The target is a bacterial VRR-NUC domain-containing protein.

Target sequence: MKPQGKKQKGSKAERQFAQLLVDTGLDQYAKRMPLSGAVKGLDTDIMTKLPLAIEVKAQETWKPLEYYKQADMANPNRGRLTTIVAMTKNREPFYIFLTADDFLTILDYAVQGGWPDG

Starting minibinder sequence: SLEEFSIRVDIILMNLKGFPEDDVILVFKEFNKEWVEENRDYVKENGVDVEELEEESIAYIRRQLQ

All structures and binding effects described here are model predictions, and none has been measured in an experiment.

## Variant 1: R8Q

R8Q, in the binder's first helix, is predicted to improve binding. Arginine lies against target Y29 and K31 and hydrogen bonds to the Y29 backbone. Glutamine keeps the Y29 interactions and trades K31 for target M47, while binder M14 loses a backbone hydrogen bond to target R80. Removing a positive charge from beside a lysine probably helps. This variant becomes the template, the design on which further mutations are made.

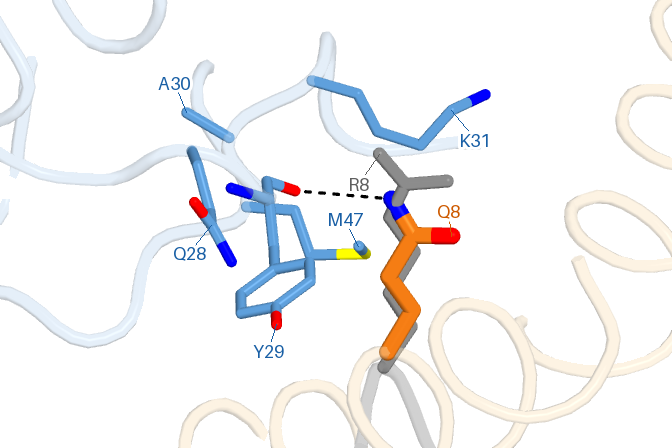
R8Q, with the old side chain in gray, the new one in orange, and target residues including Y29, K31 and M47 in blue. These views use one predicted model apiece and draw its polar contacts as dashes; some don't hold up in repeat predictions, and the text doesn't count them.

## Variant 2: L16F

L16F, at the end of helix 1, brings a large predicted loss. Leucine rests against target M33 and L42, whereas with phenylalanine the model cannot place the binder reliably. The ring may be too bulky for this hydrophobic spot, and L16 stays.

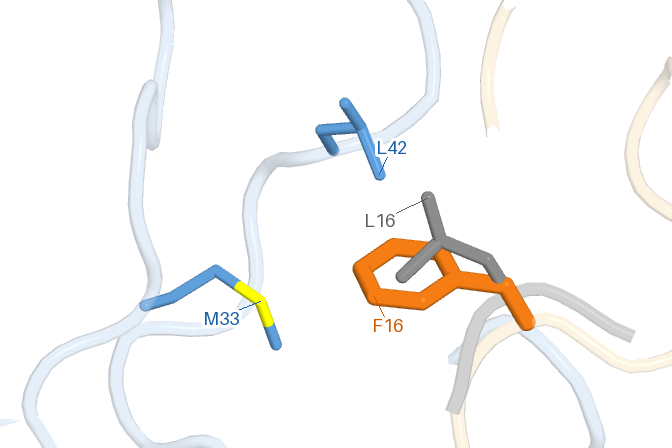
L16F beside target M33 and L42.

## Variant 3: G18A

With G18A, in the loop after helix 1, the design is expected to be a weaker binder. Neither residue touches the target consistently, but neighboring binder F19 loses its contact with target V39, suggesting an indirect effect on loop shape. The template is unchanged.

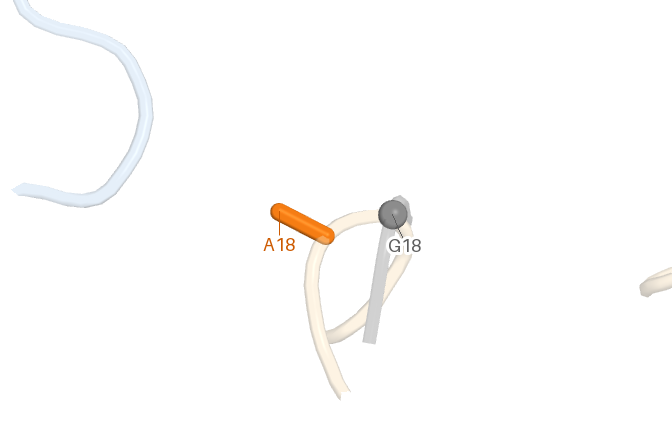
G18A, with no target residue near enough to be drawn.

## Variant 4: E34Y

The predicted effect of E34Y, in helix 2, is strongly negative. Glutamate forms salt bridges with target K31 and R32, and the tyrosine variant has no dependable binding mode. A neutral ring presumably cannot replace a carboxylate at this basic patch, so E34 is retained.

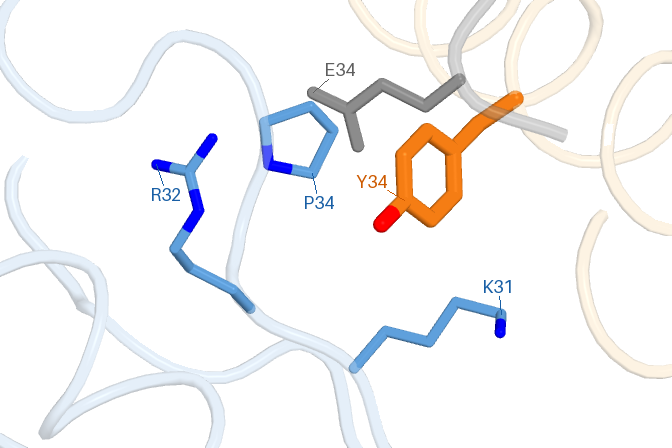
E34Y with target K31, R32 and P34.

## Variant 5: V27M

V27M, also in helix 2, makes the design much less likely to bind, by the model, and is dropped. Valine sits against target P34. With methionine the complex becomes uncertain, perhaps because a long side chain does not fit where a compact one does.

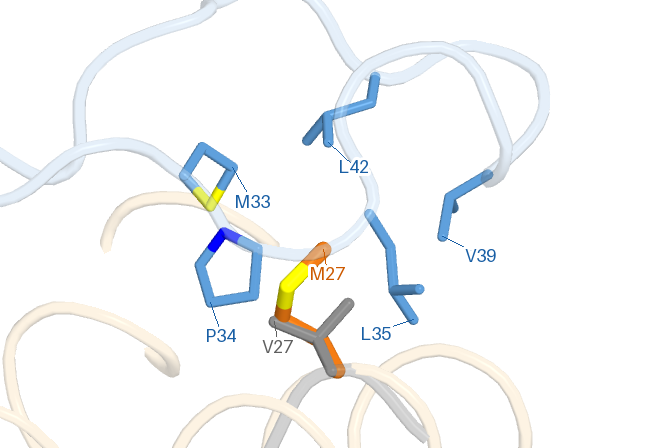
V27M among target M33, P34, L35, V39 and L42.

## Variant 6: I11S, L16M and L26W

Combining I11S and L16M in helix 1 with L26W in helix 2 gives a predicted loss. Binder I11 spans target Y29, M47, T48 and K49, of which serine reaches only M47 and T48. Methionine at 16 keeps target L42 but gives up M33, while tryptophan at 26 extends from target L35 onto A38 and V39.

Binder M14 also picks up target P51 and R80, and binder N15 meets target T44. Thinner packing at 11 and 16 may outweigh these additions, though the mutations cannot be judged separately. None is kept.

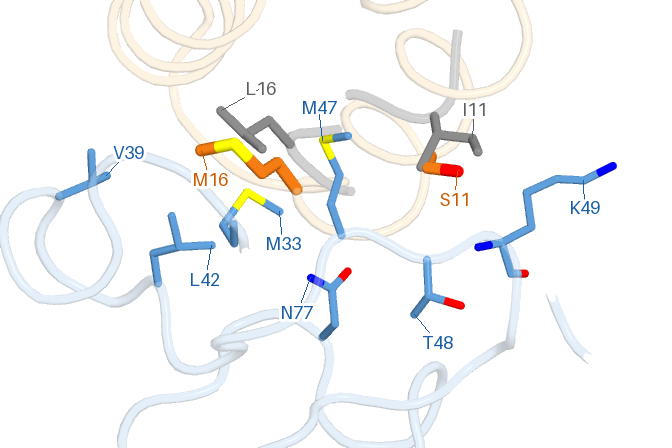
I11S and L16M near target M33, L42, M47, T48 and K49.

## Variant 7: N15A

N15A, late in helix 1, is predicted to impair binding severely. Asparagine touches target M33 and hydrogen bonds to the backbone of target T48. Alanine's side chain cannot make that bond, and the binder no longer has a well-defined position, which suggests the amide is an anchor. The mutation is discarded.

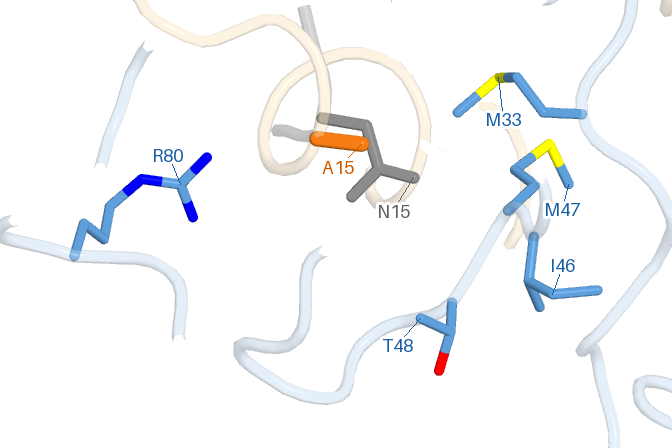
N15A with target M33, I46, M47, T48 and R80.

## Variant 8: E34Q

E34Q has a negative predicted effect. The salt bridges to target K31 and R32 give way to a hydrogen bond with K31. Binder V27 gains target L35, but binder F19 and F31 lose target V39 and M47, respectively. Since glutamine is nearly the same shape as glutamate, the missing charge is the likely cause. The template keeps E34.

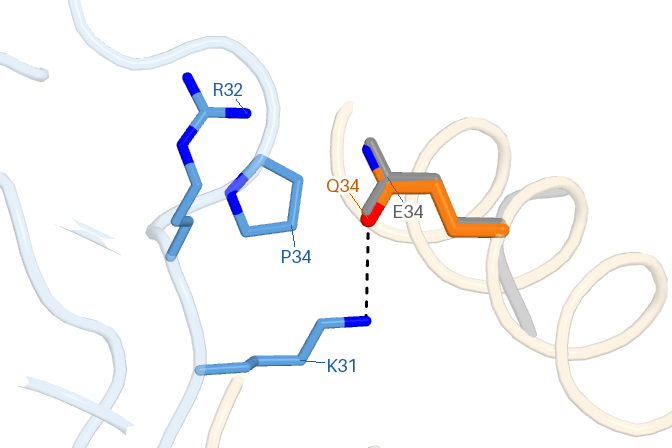
E34Q next to target K31, R32 and P34.

## Variant 9: E30L

The helix 2 variant E30L is expected to be a much weaker binder and is set aside. Glutamate lies along target P34 and L35. Leucine might seem suited to those nonpolar partners, yet the model finds no convincing arrangement for the complex. The contacts do not explain this result.

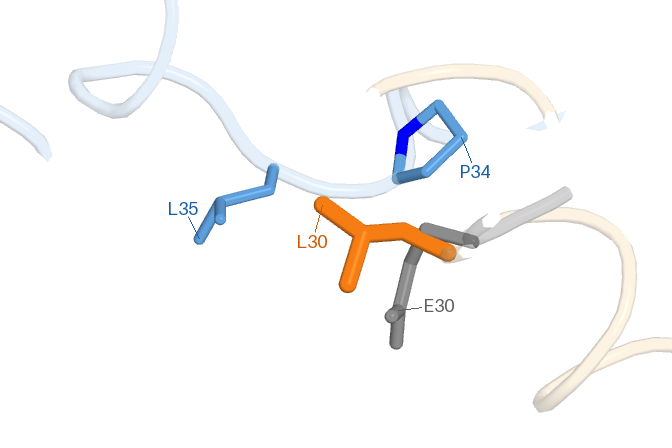
E30L beside target P34 and L35.

## Variant 10: N15Q

N15Q yields a predicted gain. Glutamine preserves the contact with target M33 and the hydrogen bond to the T48 backbone, and also bonds to the backbone of target L52. The extra methylene apparently carries the amide within reach of more main chain.

Nearby, binder M14 recovers its backbone hydrogen bond to target R80, and binder K17 settles against R80 while its backbone bonds to target N77. The template now carries R8Q and N15Q.

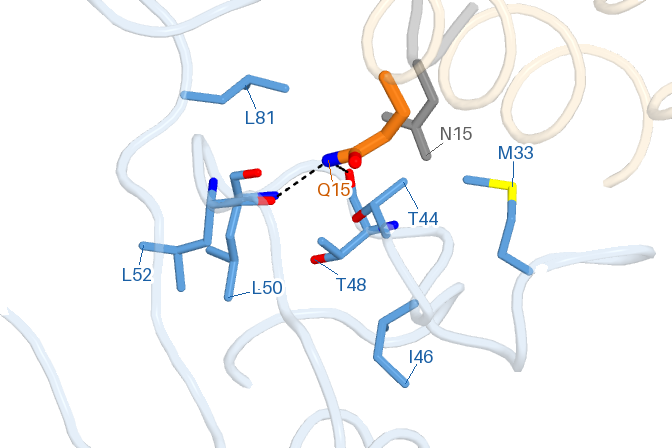
N15Q among target residues including M33, T48, L50 and L52.

## Variant 11: E38L

A large predicted loss follows from E38L, farther along helix 2. Glutamate pairs with target K31, whereas leucine makes no lasting contact. The mutation removes a salt bridge and probably leaves a greasy side chain exposed, and it is not adopted.

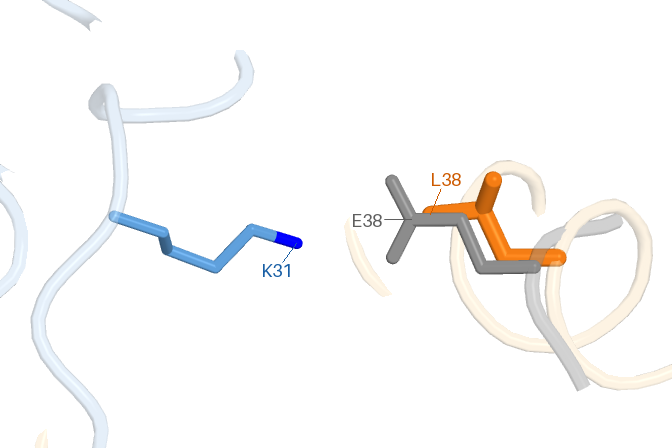
E38L with target K31.

## Variant 12: L16V

L16V is predicted to impair binding. Leucine reaches target M33 and L42, but the shorter valine reaches only M33. Binder I11 gains target Y29, while hydrogen bonds from binder Q8 to target Y29 and from binder K17 to target N77 disappear. Taken with L16F, this suggests a site closely matched to leucine's size and shape, and leucine remains.

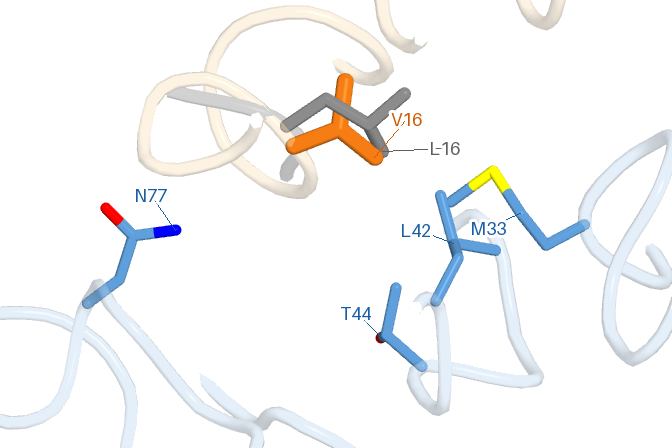
L16V near target M33, L42, T44 and N77.

## Variant 13: E38A

By the model, E38A leaves the design less likely to bind, so the template stands. The salt bridge to target K31 goes, and alanine offers no stable contact in its place. Leucine and alanine both point to the value of the charge. Alanine's milder penalty may reflect less exposed hydrophobic surface.

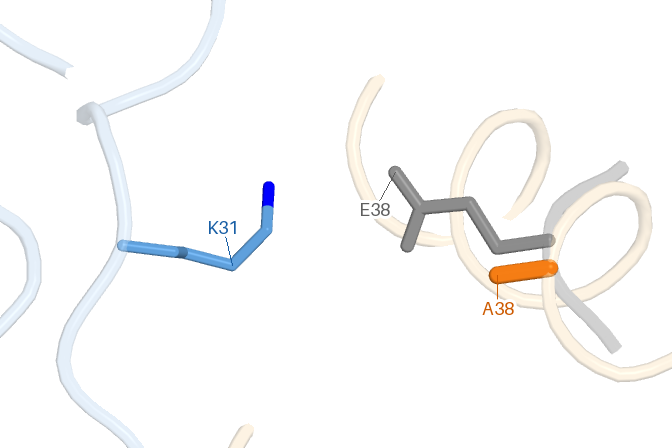
E38A beside target K31.

## Variant 14: V27A, E30P and E34Q

Together, the helix 2 mutations V27A, E30P and E34Q have a strongly negative predicted effect. Position 27 leaves target P34 and only grazes V39 and L42. Position 30 keeps target L35 but exchanges P34 for V39, and position 34 abandons its salt bridges for target L35.

The whole binder shifts. Its E3 now engages target Y29, its Q15 moves from target M33 to L81, and its Q8 and M14 lose their hydrogen bonds to the target. Proline may distort the helix, compounding the lost charge at 34, but the contributions are not separable. All three are dropped.

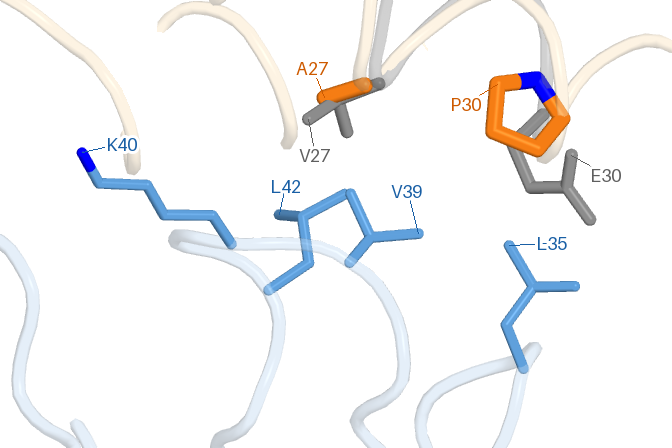
V27A and E30P near target L35, V39, K40 and L42, with the old binder superimposed on the new pose.

## Variant 15: E34R

With E34R, the design is expected to be a far weaker binder. A positive side chain replaces the acid that paired with target K31 and R32, and no trustworthy placement emerges. Charge repulsion is the natural reading, and glutamate again stays.

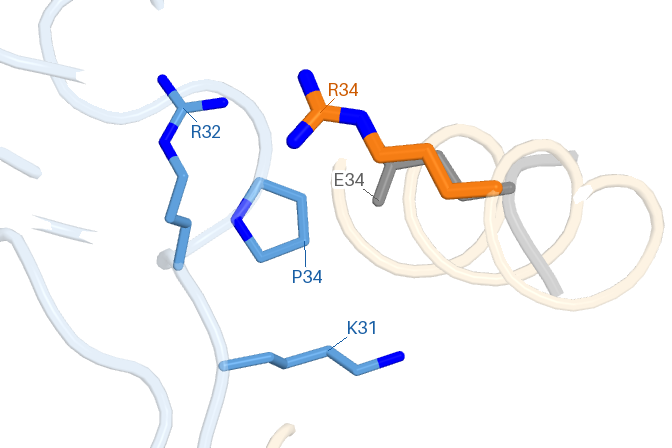
E34R with target K31, R32 and P34.

## Variant 16: E4Q, F19L and D23Y

The predicted effect of E4Q in helix 1, F19L in the loop and D23Y in helix 2 is roughly neutral. Position 4 still touches target Y29, and position 23 target V39. Leucine at 19 holds target L42 and P76 but not G41.

Binder E34 loses its bridge to target R32, and binder K17 parts from target R80, giving up packing but also a like-charge encounter. These positions may be tolerant, or their effects may cancel. The template does not change.

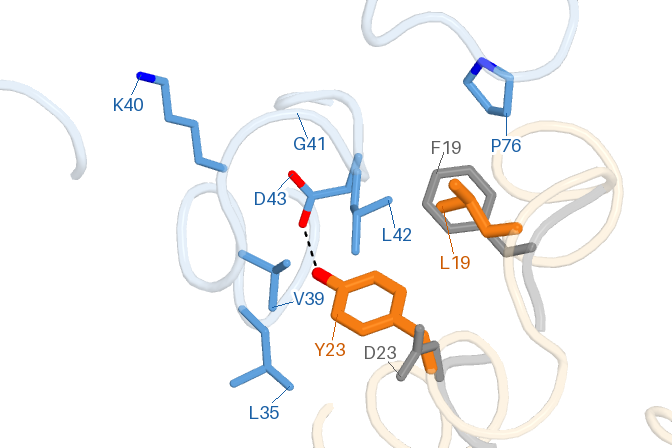
F19L and D23Y near target residues including V39, G41, L42 and P76.

## Variant 17: I12F, E30R and E34M

I12F in helix 1, with E30R and E34M in helix 2, is predicted to impair binding greatly. In the template, I12 contacts target M47, E30 lies on target P34 and L35, and E34 pairs with target K31 and R32. The variant's position is too uncertain to assign contacts. Losing acids near a basic patch is a plausible cause, though the larger ring at 12 could contribute. The set is rejected.

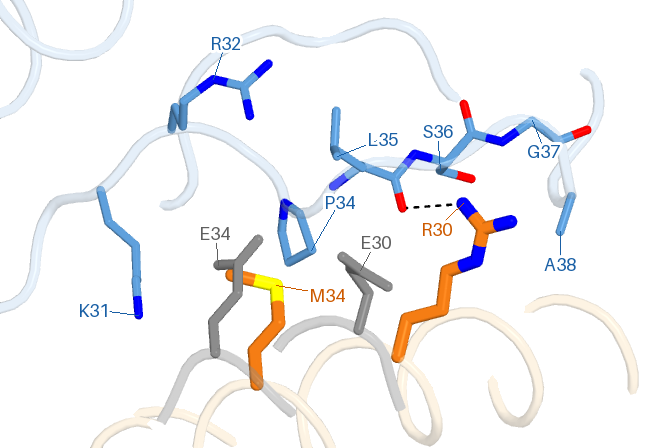
E30R and E34M alongside target residues including K31, R32, P34 and L35.

## Variant 18: I12L, G18A and D23T

I12L, G18A and D23T, spread over helix 1, the loop and helix 2, produce a predicted gain. Leucine keeps isoleucine's contact with target M47, alanine meets target P76 where glycine had no steady partner, and threonine only brushes target V39, against which aspartate rested.

Binder I11 gains target Y29 and binder Q15 packs against target T48, while binder Q8 loses its hydrogen bond to target Y29 and binder F19 leaves target G41. G18A alone was a predicted loss on an earlier template, so its effect may depend on context, or its companions may compensate. All three enter the template.

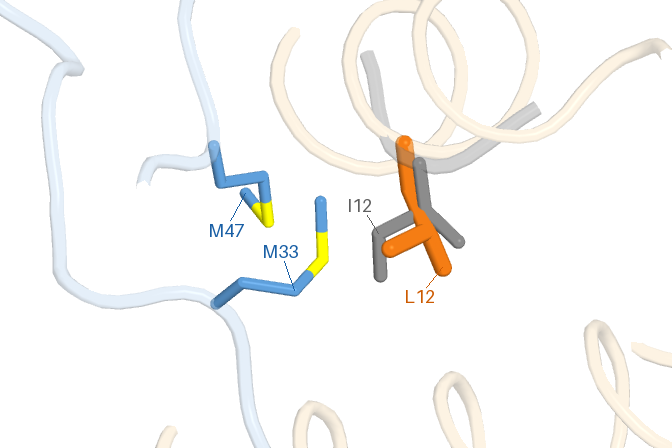
I12L with target M33 and M47.

## What this target wants from a binder

The best design is variant 18, which carries R8Q, I12L, N15Q, G18A and D23T. It is expected to be a much stronger binder than the starting design, and its interface is modelled with confidence.

Final sequence: SLEEFSIQVDILLMQLKAFPEDTVILVFKEFNKEWVEENRDYVKENGVDVEELEEESIAYIRRQLQ

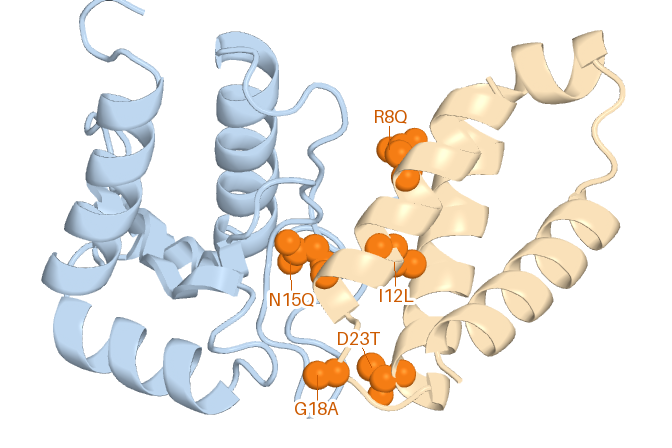
The whole final complex, with the target in pale blue, the binder in pale orange and the side chains that differ from the start as orange spheres.

Along helix 1, the predictions favor aliphatic packing around a polar anchor. Binder I11, L12 and L16 cover the target surface formed by Y29, M33 and M47 through K49. Binder position 15 wants an amide, preferably glutamine, which in the final model hydrogen bonds to the backbone of target T48, L50 and L52. At binder position 8, neutral glutamine is preferred to arginine.

In the loop, nonpolar side chains at binder 18 and 19 cover target P76, with 19 also reaching target L42. On helix 2, the predictions favor a compact valine at 27 against target P34, and glutamate at 30, 34 and 38. Binder E34 pairs with target K31 and R32. The bridge from binder E38 to target K31 appears in earlier templates but not among the final contacts, although both replacements tried there were predicted losses.

The changes to avoid, by the model, are phenylalanine or valine at binder 16, methionine at 27, removal of the amide at 15, and neutral or positive replacements for those helix 2 glutamates.